Changing an antibody against a DUF3489 protein

The target is a DUF3489 domain-containing protein from Sphingomonadales, or possibly one domain of it: MSRTTRKAAEQANTSPEPTTKIGTVTALLQRKIGATLAEMMDATGWQPHSTRAVLTGLRKKGHVLEKSKRDDATCYRIVELA

The starting binder is an antibody Fv: VH: QVQLQESGPGLVAPSQSLSITCTVSGFSLKSSDMNWVRQPPGKGLEWLGMILSSEKLDYNSALKSRLSISKDNSKSQVFLKMNSLHTDDTARYYCARFSTFGLNYWGQGTTVTVSS VL: DIVLTQSPASLSASVGETVTITCRASGNILGLLAWYQQKQGKSPQLLVYYAKKLLDGVPSRFSGSGSGTQYSLKINSLQPDDFGSYYCQHAGKDFTFGGGTKLEIK

A model of the two together, with the target as the first chain:
């Protein structure tokens, strides 16, 4: 598989709808209060597993995430942008 | 039942400091993000700052140099201090608890008048 | 910091009318906007979060809409209890309030 063919296929599969919701989640995570899983799910309509996968994807893009607690729930926060 | 109650000095002279205490019950202050908001008479709401459950602080950038927020978890109290008061600081001061949805628990507020 | 411009600053309406209040942001806030109601002499109460979601217990005649920089709160079939002031708030990187809209009975 050549690099050129793979890049073209990946670009062709990009959808604006997922990037808009990822933008919202990223904005929530950039607050000093961060966001819990429930807050991210409520903003997007995503299931828990899909929401956790987005957090993994943000980490893979080079964002640094920190965990804390709010009201006994894990709270995630971006402390360094990629 | 979640309750928040502000207690402040009422009348304060210009150039002095105000101190307001928010006493809470019905929830754990230790695990909560607490906010201060003020409202001058006949005017809109102004967010002042917050203290997170971790005790990290965030302040309104225009007022940051004059504000100090702290808490005492053992007394269920959050404190606001503002220095170098002007008459423009006359307002009703609220404490409020952030939840998943926003500022959905508010105290009744306490009025502080800055006047000589 | 984001600046929120509410309009109108005040409006008069009769019971049974439908009104719309607007909130314009100085930059894209990605739907991270809340609406509050404040009745005369009372503390603010949260109505809407994430621009469009009603807090439990808020009557369905309230609805929020908008995206990007343009947001609205619509109140259908006004009731006597709906008169007061309304505030939008950016609930993102900053927590700035709009200037407010006073809704008065005609």
């Amino acid at each position: 598989m050549s690099r050129t063919t793979r890049k073209a296929a990946e670009q062709a599969n990009t959808s604006p709808e997922p990037t808009t919701k990822i933008g919202t989640v990223t904005a929530l995570l950039q607050r000093k209060i961060g966001a819990t899983l429930a807050e991210m799910m409520d903003a997007t309509g995503w299931q828990p597993h899909s929401t956790r996968a987005v957090l993994t994807g943000l980490r893979k893009k080079g964002h640094v995430l920190e965990k804390s607690k709010r009201d006994d729930a894990t709270c995630y926060r971006i402390v360094e942008l990629a | 039942q979640v309750q928040l109650q502000e207690s402040g000095p009422g009348l304060v002279a210009p150039s002095q400091s105000l101190s307001i205490t928010c006493t809470v019950s019905g929830f754990s202050l230790k695990s909560s993000d607490m906010n201060w908001v003020r409202q001058p008479p006949g005017k809109g709401l102004e967010w002042l700052g917050m203290i997170l459950s971790s005790e990290k602080l965030d302040y309104n950038s225009a007022l940051k140099s004059r504000l100090s927020i702290s808490k005492d978890n053992s007394k269920s109290q959050v404190f606001l201090k503002m220095n170098s008061l002007h008459t423009d600081d006359t307002a009703r001061y609220y404490c409020a608890r952030f939840s998943t949805f926003g500022l959905n628990y508010w105290g009744q507020g306490t009025t502080v008048t800055v006047s000589s | 910091d984001i600046v929120l411009t509410q309009s109108p600053a005040s409006l008069s309406a009769s019971v049974g009318e439908t009104v719309t209040i607007t909130c314009r942001a100085s930059g894209n806030i990605l739907g991270l906007l809340a609406w509050y109601q404040q009745k005369q002499g009372k503390s603010p109460q949260l109505l809407v979060y994430y621009a469009k979601k009603l807090l439990d217990g808020v009557p369905s005649r309230f609805s929020g809409s908008g995206s990007g920089t343009q947001y609205s709160l619509k109140i259908n079939s006004l009731q006597p209890d709906d008169f007061g002031s309304y505030y939008c708030q950016h609930a993102g990187k900053d927590f700035t309030f709009g200037g407010g809209t006073k809704l008065e009975i005609k």

Heavy and light chain residues carry the prefixes H: and L:, target residues carry none, and numbering runs sequentially along each chain. The light chain mainly faces helical parts of the target, around Thr24 to Leu28 and Glu39 to Ala43. The heavy chain meets the stretch from Glu66 to Asp71, and both chains reach the loop holding Arg31, Lys32 and Ile33.

All the structures here are computer models, and the effects on binding are predicted from them, not measured. Each variant is compared with the baseline, the best design up to that point.

The first variant has lysine in place of H:Thr100, which rests against Glu39 from CDR-H3, and proline in place of L:Ala91, which grazes Arg31 from CDR-L3. Predicted affinity is much higher, and this becomes the baseline. The proline sits more snugly against Arg31, while the lysine only brushes Glu39. Proline may stiffen its loop and lysine may suit the acidic surroundings, but their contributions cannot be separated.

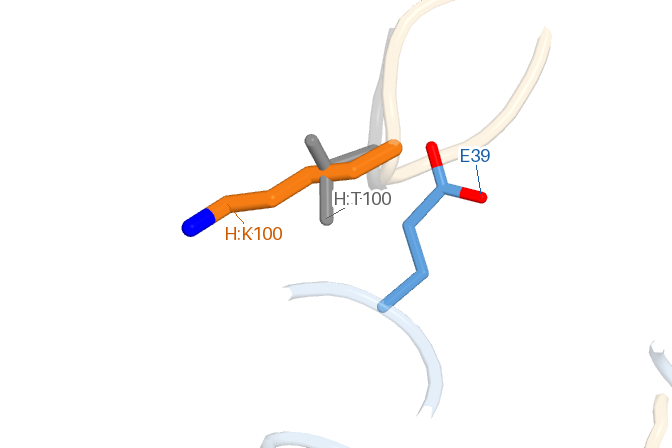
Lysine in place of H:Thr100 near Glu39, with the old side chain gray, the new one orange and the target's residues blue. In every panel, a dashed line is a polar contact in that particular model; the text follows the consensus of the predictions, so the two can differ.

Next, glutamine replaces both H:Leu52, a CDR-H2 contact of Ile33, and L:Pro91 beside Arg31. The pair is predicted to weaken binding and is dropped. H:Gln52 hydrogen-bonds to the backbone of Lys32 but leaves Ile33, and L:Gln91 hardly reaches Arg31. One polar bond probably cannot repay the lost packing.

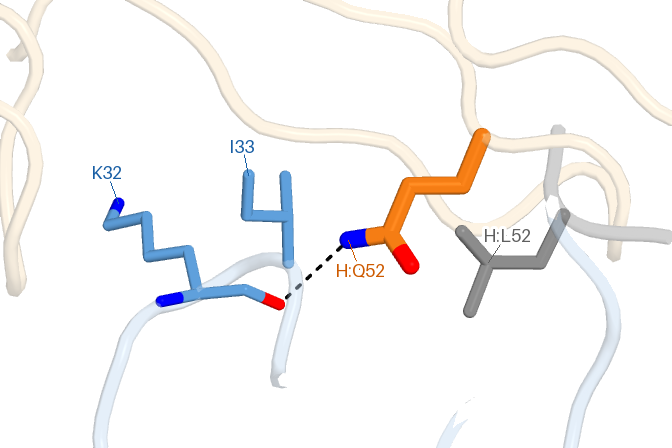
Glutamine in place of H:Leu52, with Lys32 and Ile33.

In CDR-H1, H:Ser31 makes a backbone-to-backbone hydrogen bond with Asp71 and also bonds to Asp72. It becomes lysine, while tyrosine replaces H:Ser54, which skims Ser68. The modelled interface deteriorates, so both serines stay. The lysine keeps the backbone bond and forms a salt bridge with Asp72, and the tyrosine leans on Ser68. However, H:Lys56 loses its salt bridge with Glu66, which may outweigh these gains.

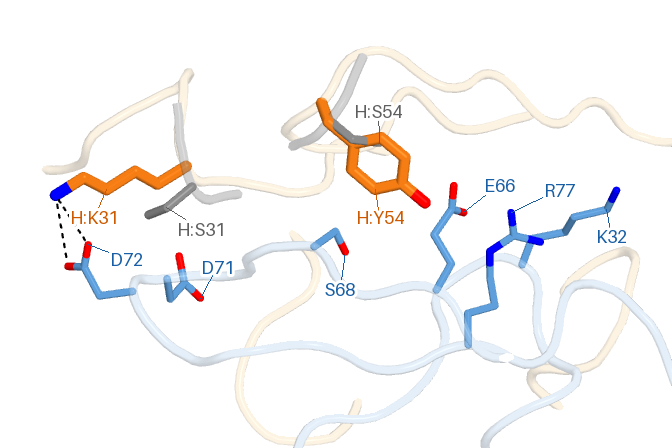
Lysine in place of H:Ser31 and tyrosine in place of H:Ser54, with Glu66, Ser68, Asp71 and Asp72.

Another variant puts tyrosine in place of L:Leu30, a CDR-L1 residue lightly touching Gly23, Thr24 and Ala27, and tryptophan in place of L:Phe95, which lies against Ile33. Predicted affinity is lower, and neither is kept. The tyrosine fits more closely along the helix, with a backbone hydrogen bond to Thr24, and the tryptophan still meets Ile33. These contacts do not explain the decline.

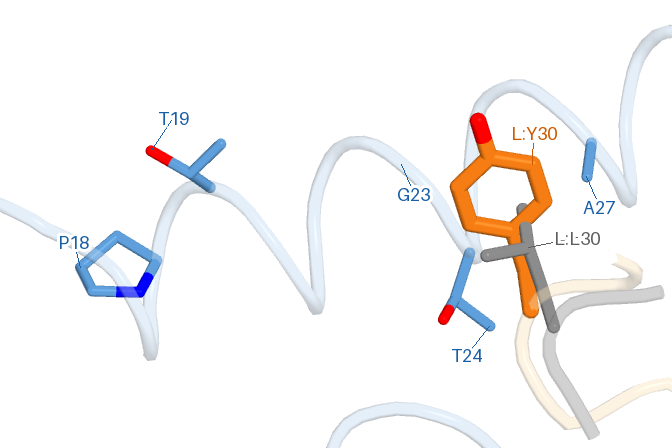
Tyrosine in place of L:Leu30, with Gly23, Thr24 and Ala27.

H:Met50 also rests on Ile33. Arginine takes its place, together with glutamine in place of L:Pro91 at Arg31. This is predicted to weaken binding sharply, and the baseline stands. The arginine still reaches Ile33, while the glutamine again has little hold on Arg31. A likely cost is positive charge pressed against a nonpolar residue flanked by a basic stretch.

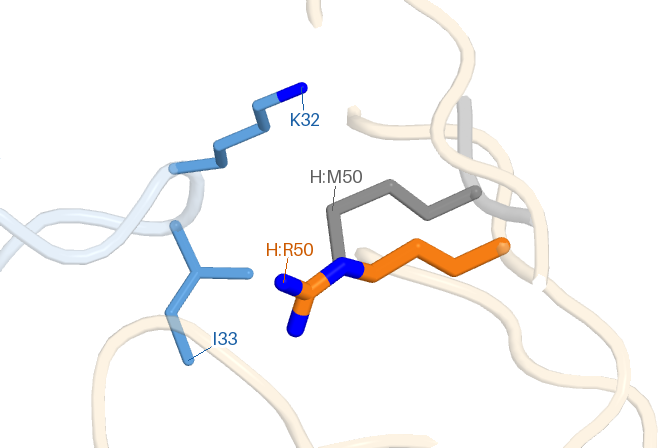
Arginine in place of H:Met50, with Lys32 and Ile33.

Aspartate then replaces H:Ser31, the partner of Asp71 and Asp72, and also L:Tyr50, which lies across Leu28, Asp42 and Ala43 and hydrogen-bonds to the Glu39 backbone. The modelled interface deteriorates, and the changes are discarded. H:Asp31 keeps the backbone bond to Asp71 but loses the bond to Asp72. L:Asp50 gives up the ring's contacts and sits close to Asp42. Both bring negative charge to acidic patches, where repulsion is plausible.

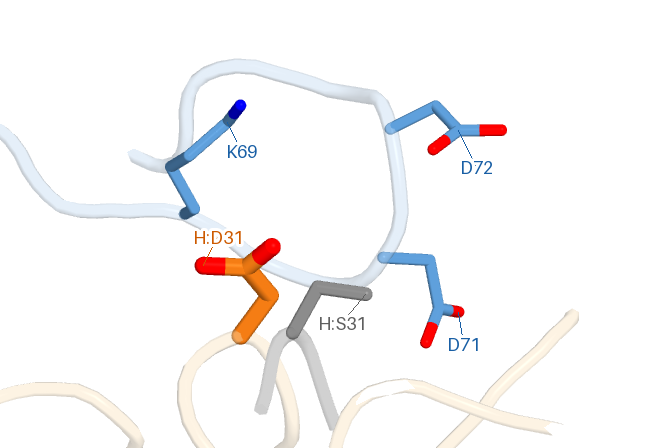
Aspartate in place of H:Ser31, with Lys69, Asp71 and Asp72.

Two neighbours of Ile33 change together, with isoleucine in place of H:Leu52 and methionine in place of L:Phe95. Predicted affinity is about the same, so the baseline is retained. The isoleucine contacts Arg77 instead, and the methionine only grazes Ile33. This pocket seems to tolerate some rearrangement when the side chains remain hydrophobic.

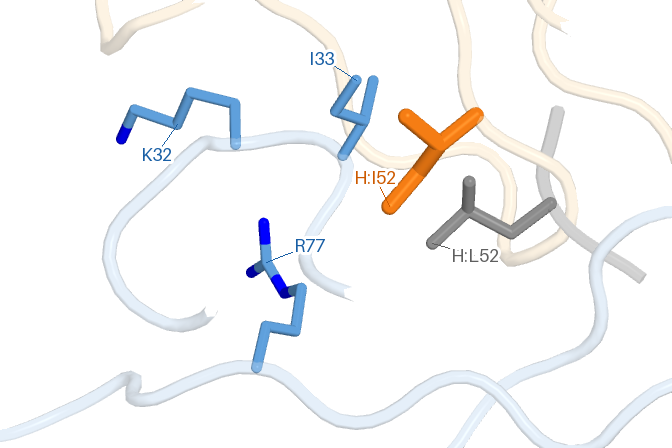
Isoleucine in place of H:Leu52, with Lys32, Ile33 and Arg77.

The next variant has arginine in place of H:Ser31, by Asp71 and Asp72, and aspartate in place of L:Leu32, which covers Ala27 and Leu28. Predicted binding hardly moves, and neither change is adopted. H:Arg31 forms a salt bridge with Asp72, and L:Asp32 forms one with the target's Arg31. These gains may be cancelled by the lost leucine packing and the loss of L:Tyr50's bond to Glu39.

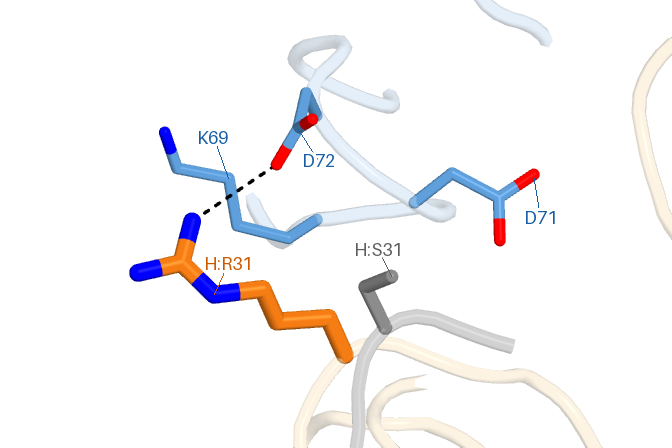
Arginine in place of H:Ser31, with Lys69, Asp71 and Asp72.

H:Phe98 in CDR-H3 lies against both Ile33 and Arg70. It becomes isoleucine, while arginine replaces the framework residue L:Tyr49, which hydrogen-bonds to Asp42. Predicted affinity is far lower, and the variant is set aside. The arginine makes a salt bridge with Asp42, but the isoleucine finds no lasting contact. A shorter, branched side chain probably cannot fill the ring's space.

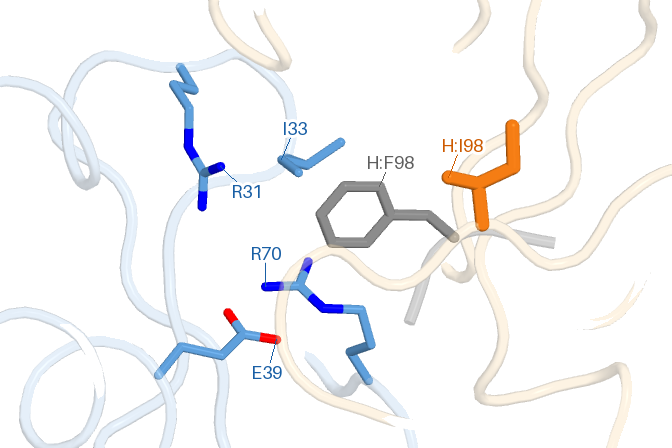
Isoleucine in place of H:Phe98, with Arg31, Ile33, Glu39 and Arg70.

Now tyrosine replaces H:Phe98 at Ile33 and Arg70, and serine replaces H:Lys100 at the edge of Glu39. The modelled interface is essentially unchanged in quality, and the baseline holds. The tyrosine preserves the ring's contacts and adds a hydrogen bond to Arg31, while the serine just skims Glu39 and Asp71. A gain at one position could be masking a loss at the other.

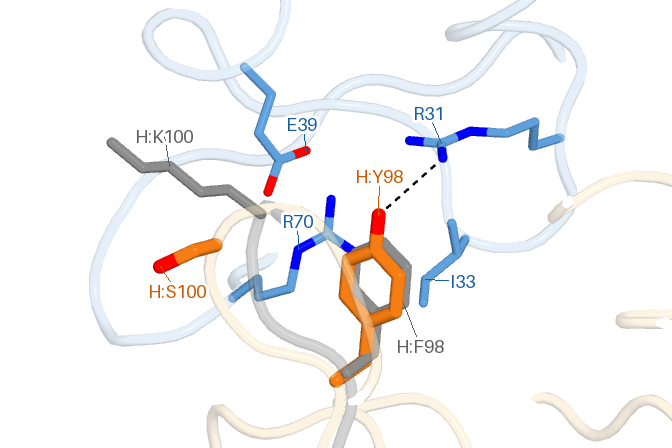
Tyrosine in place of H:Phe98 and serine in place of H:Lys100, with Arg31, Ile33, Glu39 and Arg70.

Methionine in place of L:Asn28, which has no regular target contact, comes with aspartate in place of L:Phe95 on Ile33. Together they are predicted to weaken binding greatly, and both are rejected. Neither new residue engages the target. Trading the ring beside Ile33 for a small charged group is the likelier cause, since methionine was tolerated there.

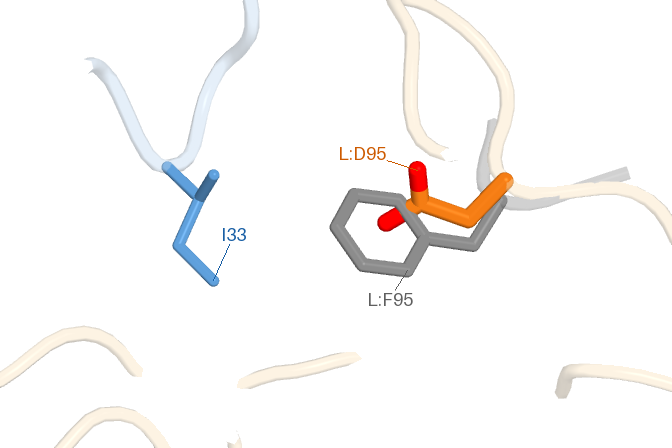
Aspartate in place of L:Phe95, with Ile33.

Tyrosine again replaces H:Phe98, against Ile33 and Arg70, this time with threonine in place of H:Leu57, which makes no consistent contact. The modelled interface improves, and both changes enter the baseline. The tyrosine once more adds a hydrogen bond to Arg31, and the threonine stays clear of the target. The hydroxyl is an appealing explanation, but the tyrosine is never tested alone, and the threonine could help indirectly.

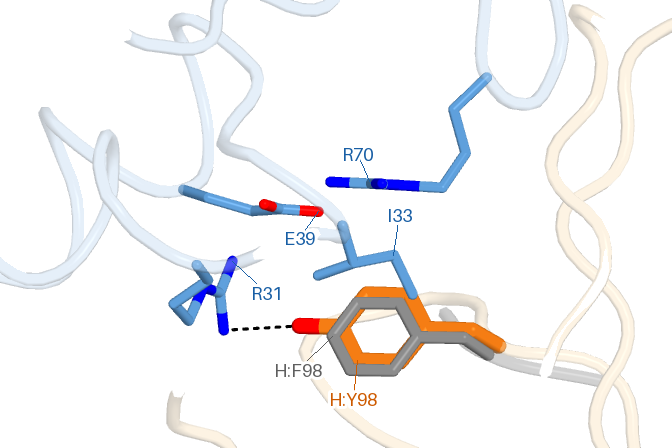
Tyrosine in place of H:Phe98, with Arg31, Ile33, Glu39 and Arg70.

The following variant puts glutamate in place of L:Leu30, loosely touching Gly23, Thr24 and Ala27, and glycine in place of L:Tyr49, which rests on and bonds to Asp42. Predicted affinity stays roughly level, and the baseline is kept. The glutamate settles against Gly23 and Ala27, with a backbone hydrogen bond to Thr24. The glycine contacts nothing, and several heavy chain contacts fade. L:Tyr49 may be dispensable, or the glutamate may compensate.

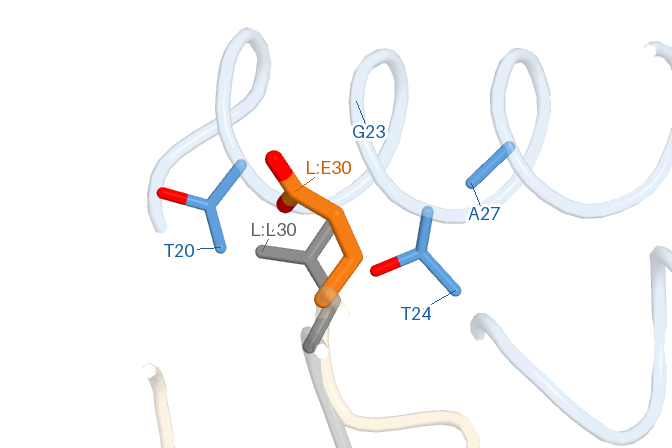
Glutamate in place of L:Leu30, with Gly23, Thr24 and Ala27.

Lysine then replaces L:Leu32, which sits on Leu28, and arginine replaces L:Pro91, now in light contact with Arg31. The modelled interface deteriorates severely, so neither goes forward. The binder cannot be placed reliably on the target, leaving its new contacts unknown. Repulsion between the added positive charges and Arg31 is a reasonable guess.

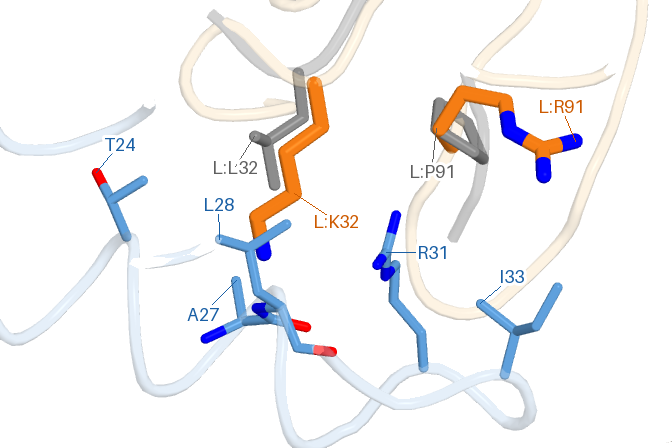
Lysine in place of L:Leu32 and arginine in place of L:Pro91, laid onto the earlier design's pose, with Leu28, Arg31 and Ile33.

Two glycines without regular target contacts change next, with asparagine in place of H:Gly102 and valine in place of L:Gly31. This is predicted to strengthen binding, and it becomes the baseline. The asparagine stays off the target and the valine just brushes Thr24, but neighbouring L:Leu30 closes on Gly23 and Thr24 and gains a backbone hydrogen bond to the latter. Replacing flexible glycines may steady the loops, though either change could be responsible.

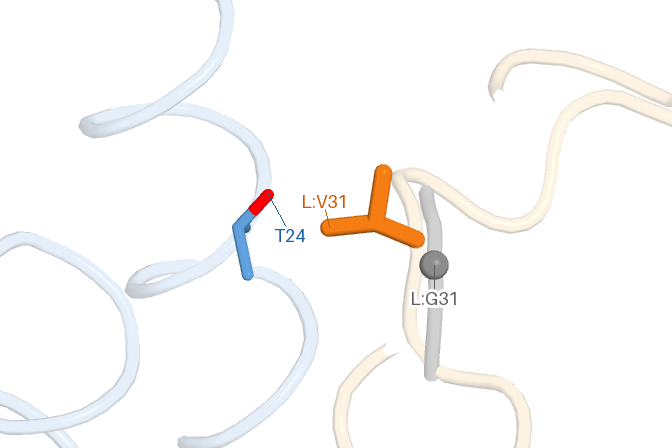
Valine in place of L:Gly31, with Thr24.

Aspartate in place of H:Thr57, which now grazes Lys32, is paired with valine in place of L:Tyr50, which bonds to the Glu39 backbone and covers Asp42 and Ala43. Predicted affinity is lower, and the baseline remains. The aspartate does not engage the target, and the valine keeps only Ala43. H:Phe101 gains contacts on this same surface, but apparently cannot make up for the tyrosine.

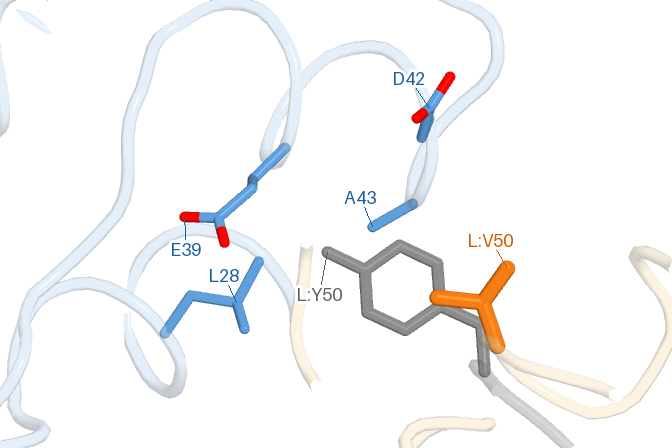
Valine in place of L:Tyr50, with Leu28, Glu39, Asp42 and Ala43.

Leucine replaces H:Asp58, which lies against Lys32, and tyrosine replaces L:Leu30, now seated on Gly23 and Thr24. The pair is predicted to weaken binding substantially and is not kept. The leucine still touches Lys32 but offers no opposite charge. The tyrosine extends to Ala27 without the backbone bond to Thr24. The salt bridges from H:Lys56 to Glu66 and H:Arg97 to Asp71 also disappear, suggesting a wider shift in the fit.

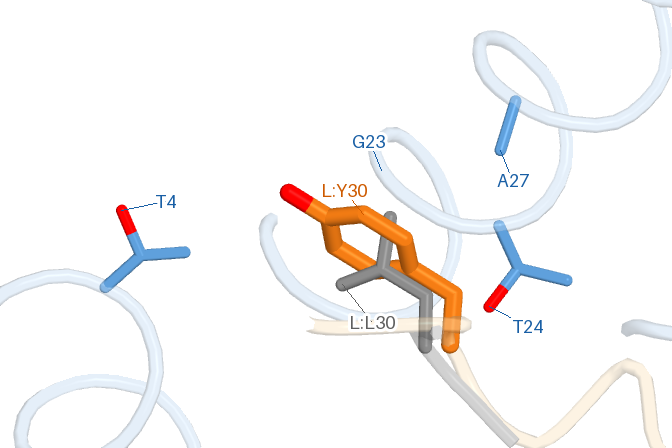
Tyrosine in place of L:Leu30, with the old binder laid onto the new pose beside Gly23, Thr24 and Ala27.

The best design overall carries H:Thr57, H:Tyr98, H:Lys100, H:Asn102, L:Val31 and L:Pro91. Its interface is modelled with confidence, and its predicted affinity is much higher than that of the start.

Its sequence is: VH: QVQLQESGPGLVAPSQSLSITCTVSGFSLKSSDMNWVRQPPGKGLEWLGMILSSEKTDYNSALKSRLSISKDNSKSQVFLKMNSLHTDDTARYYCARYSKFNLNYWGQGTTVTVSS VL: DIVLTQSPASLSASVGETVTITCRASGNILVLLAWYQQKQGKSPQLLVYYAKKLLDGVPSRFSGSGSGTQYSLKINSLQPDDFGSYYCQHPGKDFTFGGGTKLEIK

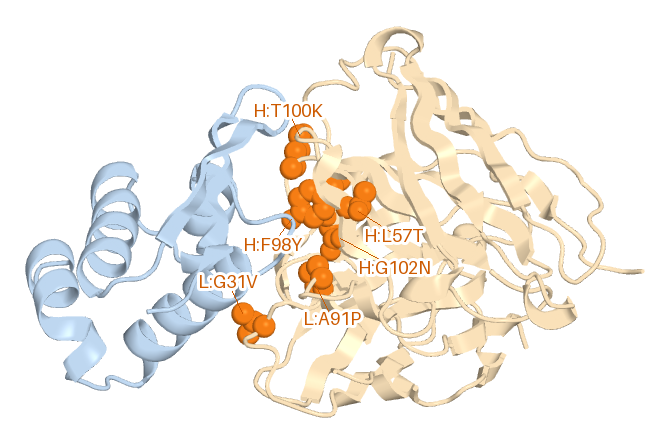
The whole final complex, with the target pale blue, the binder pale orange and side chains that differ from the start as orange spheres.

Because the changes come in pairs, the lessons for individual positions are inferences. The predictions favor a hydrophobic cradle for Ile33, built from H:Met50, H:Leu52, L:Phe95 and an aromatic ring at H:98, where tyrosine can also bond to Arg31. Along the helices they favor L:Tyr50 over Glu39, Asp42 and Ala43, with L:Leu30 and L:Leu32 against Thr24 and its neighbours. Beside Arg31 they favor compact L:Pro91.

Around this core, the preferred models keep salt bridges from H:Asp33 to Arg70, H:Lys56 to Glu66, H:Arg97 to Asp71 and L:Lys53 to Asp42, along with H:Asp58 by Lys32 and the backbone bond from H:Ser31 to Asp71. Extra salt bridges bring no net predicted gain in the combinations tried. The predictions argue against charged residues around Ile33, positive charge crowding Arg31, negative charge facing Asp42, tyrosine at L:30, and giving up the rings at H:98 or L:50.